How a Nanobody Meets the Proline Carrier Protein of Nocardia

Our target is the proline carrier protein from Nocardia, or perhaps one domain of it, and our binder is a nanobody, a single antibody domain that reaches out with three loops, CDR1, CDR2 and CDR3. Everything here is computed, not measured: the structures are modelled, and each outcome is a prediction drawn from how the model judges the interface.

The target sequence: MTQAELTNRLLDFIRERFLDNDPASDLDGVTPLLDWGILNSVNTMELISFIRTEFGCDIPQSSVNVRNFRNANCIAALVADATTEVREQSA
The starting nanobody: DVQLQASGGGSVQAGGSLRLSCVASQNVDDFNNVGWYRQVPGSQRERVALIYGRGTKYAGSVEGRFTISRDNAKNSIYLQMNNLKPEDSAVYYCRALLNRSYWGQGTQVTVSS

Backbone model:
């Protein structure tokens, strides 16, 4: 799964679960999730659970920080790195 | 569960002012993302004003005329609307984000020429 696809899957979950599919949300991969209060201590744990269930990725506690969770691109990069060893062979 | 109740809508002539209020069922400081949205029938809902963390953001069409604020003592979120124009006519909704989005019921604003 590409990092771009991971980003889109994360955005879909955040949009649906946290933002009630609001068409005015204008959510993208660089939206400052923490700074804008879209992610908070309560729902970040729900996002981590989604990542475990959907991608088989257990994010280490040391990786749960402001830098890694700043936006969806950063989260996708974290997930892609954690799952690189199980990715399919590239051509 | 979080409940939001919006009020303060009404009819006003162009150039007038209105103040919308949104009362929350819990302390408004618990929300890191609160805002006002508006919708005209048949159109997409538009974000008008947002408090996010320590910052604010406004739609370009209302910048300098509208001010969003919150008041902990009254457990309320406000939208002060000055120099109203006919294009500001819409149903206005407040929204607060905690673990998910919670929406108030709409309050109608009608601005006549």
């Amino acid at each position: 799964m590409t990092q771009a696809e991971l980003t889109n899957r994360l955005l879909d979950f955040i949009r649906e679960r946290f933002l009630d599919n609001d068409p005015a949300s204008d959510l993208d991969g660089v939206t400052p999730l923490l700074d804008w209060g879209i992610l908070n201590s309560v729902n970040t744990m729900e996002l981590i659970s989604f990542i475990r269930t959907e991608f088989g990725c257990d994010i280490p506690q040391s990786s749960v920080n402001v830098r890694n969770f700043r936006n969806a691109n950063c989260i996708a990069a974290l997930v892609a790195d954690a799952t690189t060893e199980v990715r399919e062979q590239s051509a | 569960d979080v409940q939001l109740q919006a009020s303060g809508g009404g009819s006003v002539q162009a150039g007038g002012s209105l103040r919308l209020s949104c009362v929350a069922s819990q302390n408004v400081d618990d929300f890191n993302n609160v805002g006002w949205y508006r919708q005209v029938p048949g159109s997409q809902r538009e974000r008008v004003a947002l408090i996010y963390g320590r910052g604010t953001k406004y739609a370009g069409s209302v910048e300098g005329r509208f001010t969003i604020s919150r008041d902990n003592a009254k457990n309320s979120i406000y939208l002060q609307m000055n120099n109203l124009k006919p294009e500001d006519s819409a149903v206005y909704y407040c929204r607060a984000l905690l673990n998910r989005s919670y929406w108030g019921q709409g309050t109608q604003v009608t601005v006549s020429s």

Residues are counted straight along each chain. How does the starting design sit? CDR3 does much of the work: L97 lies against the target's L19 and I38, L98 makes backbone hydrogen bonds to N40 and N43, N99 rests on V42, and S101 bonds to the backbone of F18 and touches L19. In CDR1, N33's side chain hydrogen-bonds to the backbone of the target's W36. In CDR2, Y52 lies against that same W36, and framework residue Q44 meets P23.

Begin with CDR3. L97 touches the target's L19 and I38, both greasy. How does L97V look for binding? Poor: binding is predicted to deteriorate badly, and the parent sequence stays. The model finds no clear pose for V97, so no new contacts can be read. Valine is smaller, and probably covers less of that greasy surface.

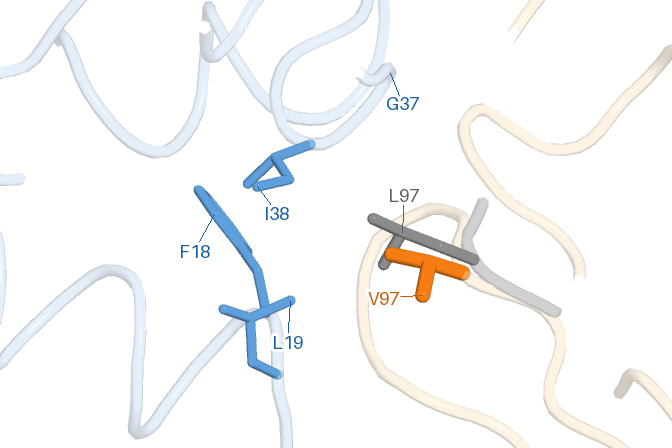
L97V laid onto the earlier design's pose, near the target's F18, L19, G37 and I38, with the old side chain gray, the new one orange and the target blue. Here and below, any dashes link polar atoms that lie close in one sampled model; the text counts only contacts that most of the models share.

Now CDR2, where Y52 lies against the target's W36. Is the predicted effect of Y52R on affinity positive, negative, or null? Positive, by a large predicted margin, and R52 enters the parent sequence. The arginine still lies along W36 and adds a salt bridge with the target's D26. That opposite-charge pairing is the likely gain.

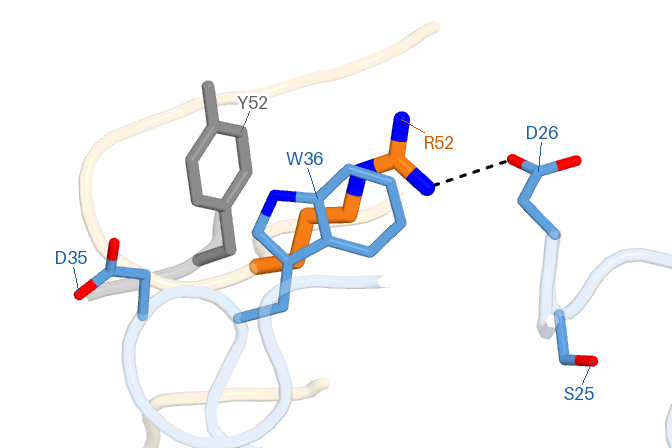
Y52R beside the target's S25, D26, D35 and W36.

Stay in CDR2, at G55, which has no steady contact with the target. Is binding impaired by G55K? Yes, severely, according to the prediction, so the parent sequence is kept. The modelled complex loses its definition, leaving no contacts to assign to K55. The old contacts don't explain the loss; perhaps a long, charged side chain is hard to fit where there was none.

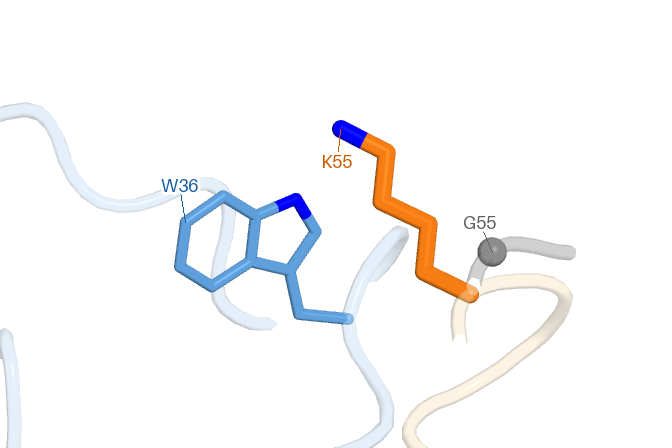
G55K, with the target's W36 nearby.

Next, three substitutions together: G53T, L98P and N99R. G53 comes close to the target's D35 and W36, L98 holds N40 through its backbone, and N99 sits lightly near F18, V42 and N43. Relative to the parent sequence, would this variant be expected to raise or lower binding? Lower it, most likely, and by a lot; the parent sequence stands. No dependable pose emerges. Proline restricts the backbone, which might disturb the bond at 98, but the three changes can't be separated.

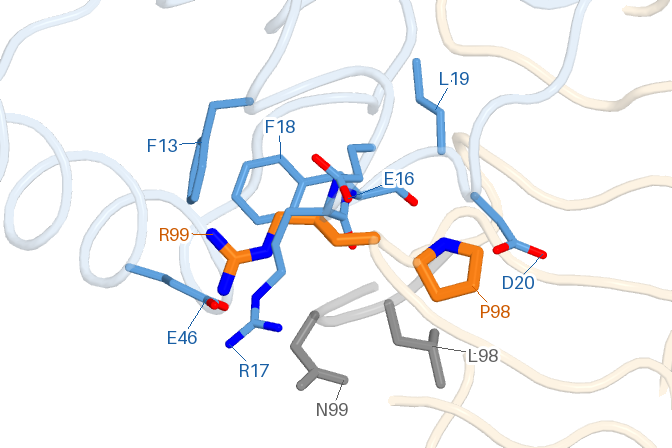
N99R and L98P laid onto the earlier design's pose, near the target's F13, E16, R17, F18, L19, D20 and E46.

In CDR1, N32 only grazes the target's W36 and G37. Is the N32G variant predicted to bind less well than the parent sequence? Yes, much weaker binding is predicted, and the substitution is dropped. The model can't place the variant securely, so G32 has no contacts to report. Glycine removes the polar side chain and loosens the backbone, either of which may matter.

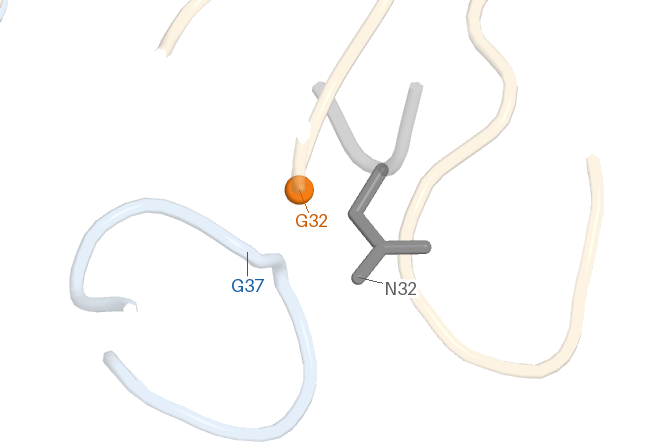
N32G close to the target's G37.

V28 is also in CDR1, but makes no steady contact with the target. Is the V28I variant worth synthesizing if the goal is tighter predicted binding? No, it probably binds far worse, and the parent sequence remains. The predicted pose becomes unreliable, even though isoleucine is only slightly larger and just as greasy. The contacts offer no explanation.

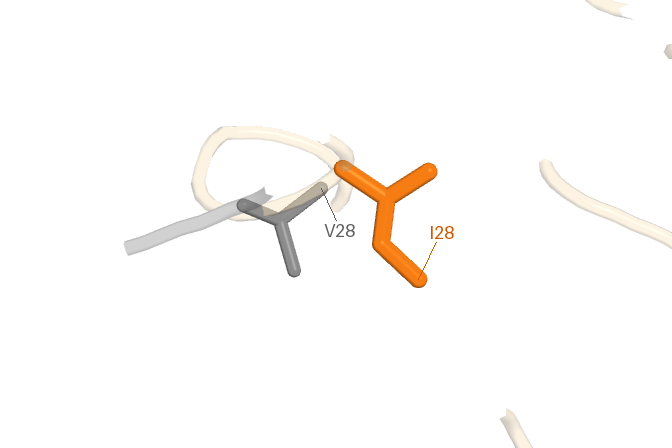
V28I, with no target residue close enough to be drawn.

Return to G53, the CDR2 glycine near the target's D35 and W36. How does G53D look for binding? Poor; a large deterioration is predicted, and G53 is retained. D53 gets no trustworthy placement. The new side chain takes up room and brings a negative charge close to the target's own negative D35, a likely source of repulsion.

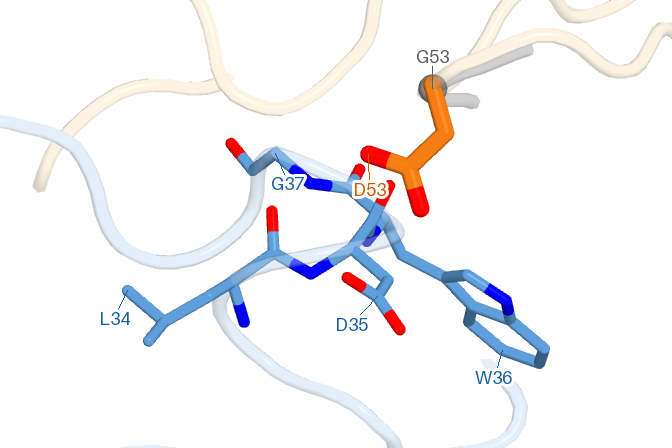
G53D laid onto the earlier design's pose, near the target's L34, D35, W36 and G37.

What of R52, with its salt bridge to the target's D26 and its contact with W36? Is the predicted effect of R52S on affinity positive, negative, or null? Negative, and strongly so in the prediction; R52 stays. The modelled interface is no longer defined. Serine is short and uncharged, so it probably can't replace either contact.

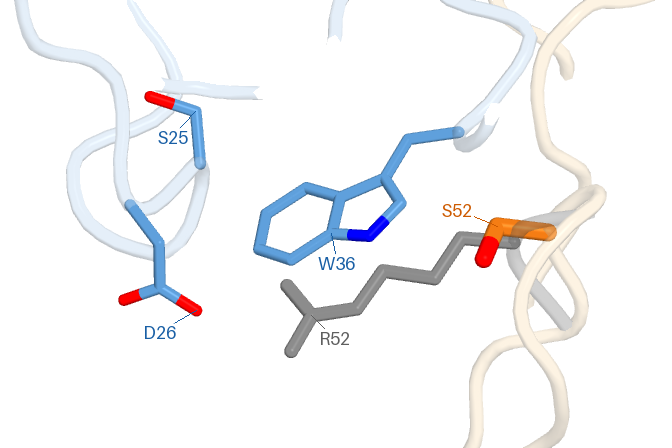
R52S laid onto the earlier design's pose, near the target's S25, D26 and W36.

Consider N99 in CDR3, which lightly approaches the target's F18, V42 and N43. Is binding impaired by N99S? No, it's predicted to be preserved, and with no gain the parent sequence is unchanged. S99 keeps the same light contacts and comes near E46 as well, while L98's backbone now also bonds to N43. Both residues are small and polar, which may be why the swap is tolerated.

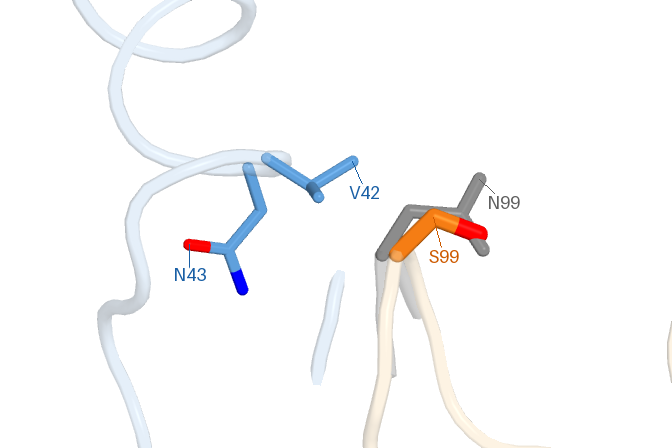
N99S beside the target's V42 and N43.

Now another trio: R54D, L98Y and S101A. R54 has no steady contact; L98 bonds to the target's N40 through its backbone; S101 bonds to F18 through both backbone and side chain. Relative to the parent sequence, would the variant be expected to raise or lower binding? Raise it, most likely, and all three substitutions are carried forward. D54 now lies against W36. Y98 keeps the bond to N40 and adds contact with V42. A101 gives up its side-chain hydrogen bond but keeps the backbone one, and touches L19. Elsewhere, G53 bonds to D35 backbone to backbone, R95 forms a salt bridge with D22, and N99's backbone bonds to N43, while N33 loses G37 and L97 loses F18. The broader contact may help, but the credit can't be divided.

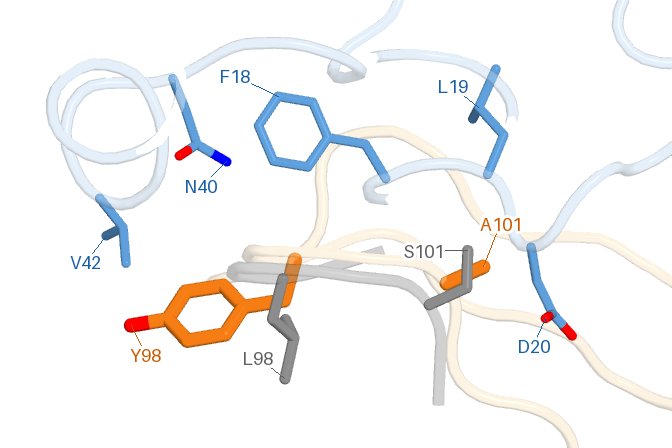
S101A and L98Y near the target's F18, L19, D20, N40 and V42.

In this new parent sequence, R52 still lies against the target's W36, though the salt bridge to D26 is not seen. Is the R52M variant predicted to bind less well? Yes, weaker binding is predicted, and R52 is kept. M52 still covers W36. N33 regains G37 and the binder's Y37 touches A24, but G53 loses its bond to D35 and N99 its bond to N43. Methionine is long but uncharged, which probably suits this acidic neighborhood less well.

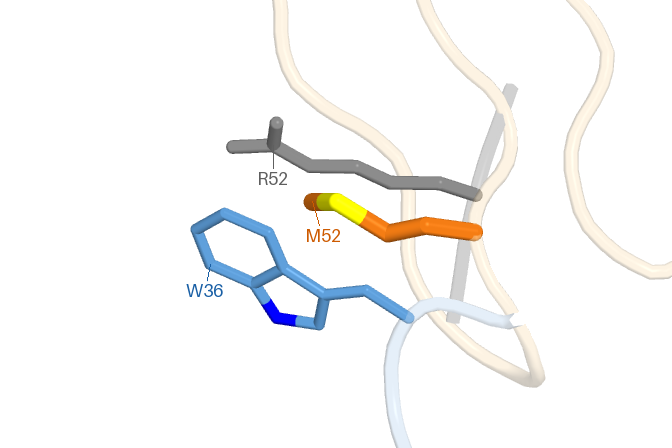
R52M against the target's W36.

Back to N32, still just brushing the target's W36 and G37. Is the N32F variant worth synthesizing for tighter predicted binding? No, it probably binds far worse, and asparagine remains. F32 has no settled position in the model. Its large aromatic ring may simply be too bulky here.

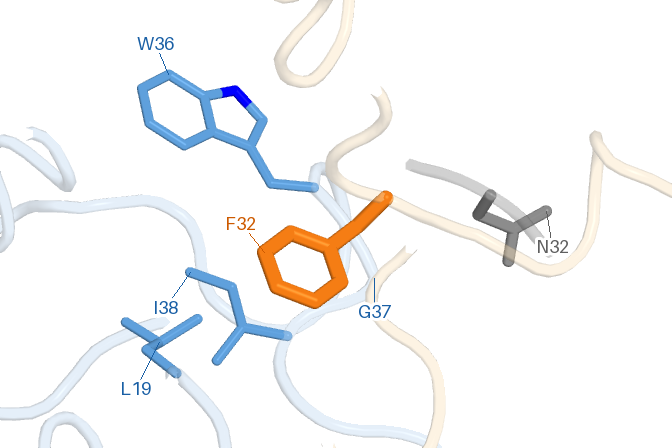
N32F near the target's L19, W36, G37 and I38.

Take R52Y, Y98L and N99R together. R52 lies on the target's W36, Y98 bonds to N40 through its backbone and touches V42, and N99 touches V42 and bonds to N43 through its backbone. How does this variant look for binding? Poor; binding is predicted to deteriorate, and none of the three is adopted. Yet the contacts largely survive: Y52 stays on W36, L98 bonds to both N40 and N43 and keeps V42, and R99 keeps both of its contacts. N33 gains G37 and K57 gains a salt bridge with D26, while G53 loses D35. Losing the charge at 52 may contribute, but the substitutions aren't isolated.

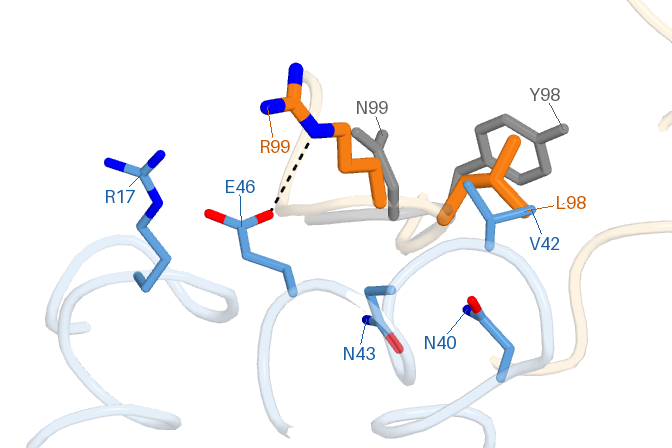
N99R and Y98L near the target's R17, N40, V42, N43 and E46.

Does a changed parent sequence alter the answer for N32, which still skims the target's W36 and G37? Is the predicted effect of N32G on affinity positive, negative, or null? Negative again, and again large in the prediction, so N32 is retained. G32 yields no readable pose. The missing polar side chain, or the looser backbone, remains the plausible cause.

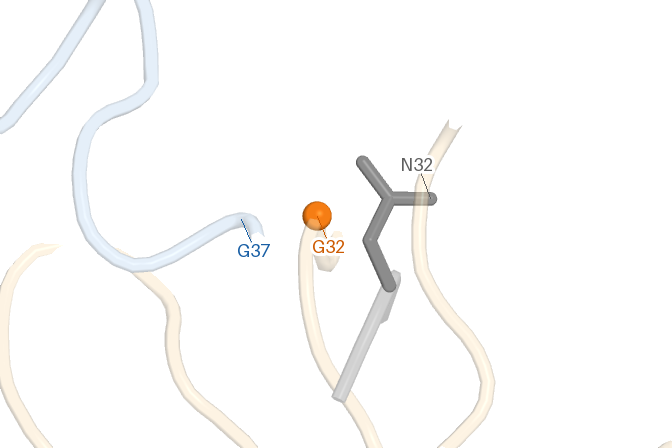
N32G in the newer parent sequence, near the target's G37.

Now R52M, D54Y and R100Q. R52 and D54 both lie against the target's W36; R100 touches F18 but sits near R17, a like charge. Is binding impaired by this set? Yes, severely, by prediction, and the parent sequence holds. No firm arrangement is found. R52M alone is predicted to cost less, so the other two probably add to the damage, though which one does so is unclear.

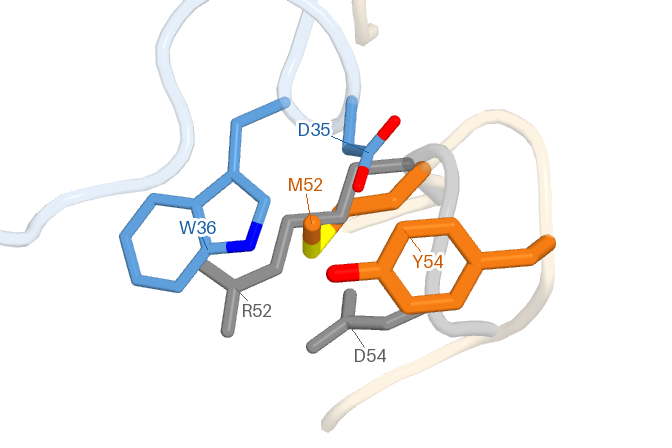
R52M and D54Y laid onto the earlier design's pose, near the target's D35 and W36.

K57, in CDR2, has no steady contact with the target. Relative to the parent sequence, would K57Q be expected to raise or lower binding? Raise it, most likely, and Q57 joins the parent sequence. Q57 makes no steady contact either. The substitution removes a positive charge, but the contacts don't show why that should help.

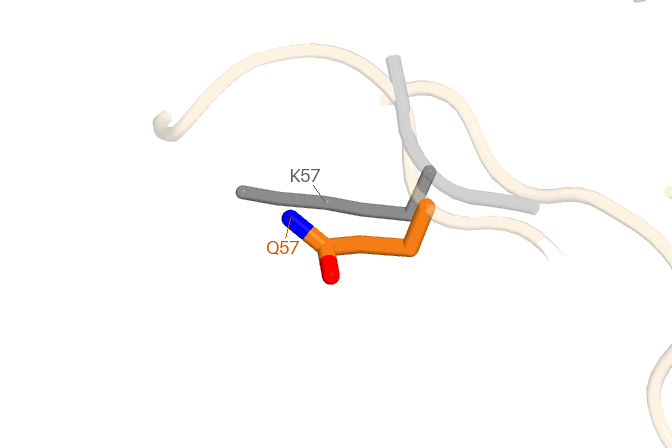
K57Q, with no target residue close enough to be drawn.

Return to L97, resting on the target's L19 and I38. Is the L97M variant predicted to bind less well than the parent sequence? Yes, much weaker binding is predicted, and leucine stays. The model gives M97 no stable home. Methionine is greasy too, so greasiness alone seems not to be enough; leucine's compact, branched shape may fit better.

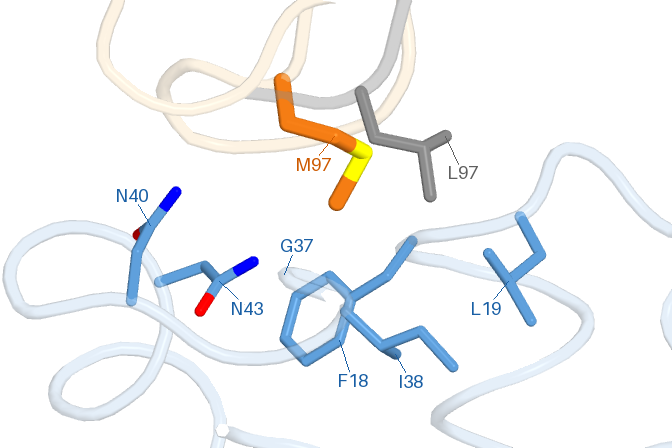
L97M near the target's F18, L19, G37, I38, N40 and N43.

Consider L97E, Y98R and N99S together. L97 covers the target's L19 and I38, Y98 bonds to N40 through its backbone and touches V42, and N99 bonds to N43 through its backbone. Is this variant worth synthesizing for tighter predicted binding? No, it probably binds far worse, and the parent sequence is unchanged. The contacts can't be traced in any convincing pose. A charged glutamate would suit the greasy L19 and I38 poorly, though its share of the loss isn't isolated.

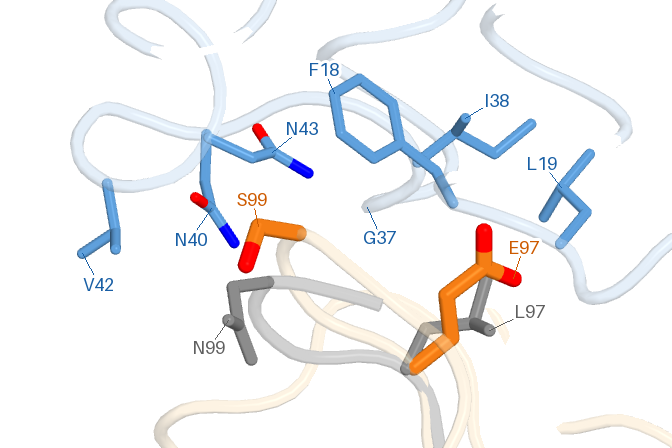
L97E and N99S laid onto the earlier design's pose, near the target's F18, L19, G37, I38, N40, V42 and N43.

The best design, then, is the starting nanobody with Y52R, R54D, K57Q, L98Y and S101A, and it is predicted to bind far better than the start.

The final sequence: DVQLQASGGGSVQAGGSLRLSCVASQNVDDFNNVGWYRQVPGSQRERVALIRGDGTQYAGSVEGRFTISRDNAKNSIYLQMNNLKPEDSAVYYCRALYNRAYWGQGTQVTVSS

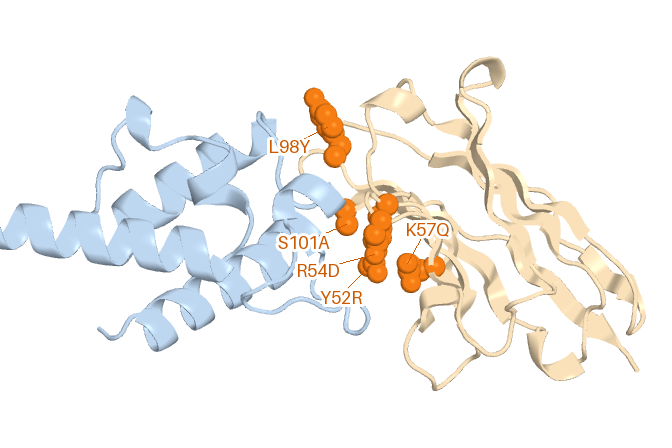
The whole final complex, target pale blue and binder pale orange, with the side chains that differ from the start shown as orange spheres.

So what does this target want from a binder? The predictions favor a leucine at 97, against the target's L19 and I38; valine and methionine each fail alone, and glutamate fails in company. At 52 they favor arginine, long enough to cover W36 and positively charged to pair with D26, a salt bridge present in the final model. Tyrosine, serine and methionine all look poorer there, though tyrosine's second test came in company.

Around these, 53 is best left as glycine, whose backbone meets D35, and 32 as asparagine, since both glycine and phenylalanine are predicted to do badly. Position 99 accepts a small polar residue, asparagine or serine; arginine appears only in losing groups, so its own effect is uncertain. Aspartate at 54, tyrosine at 98 and alanine at 101 are favored as a set, not proven one by one.

What should one avoid? The predictions speak against crowding G53, putting lysine at 55, and assuming that residues without contacts are free to change: V28I is predicted to be costly and K57Q helpful, though neither position steadily touches the target.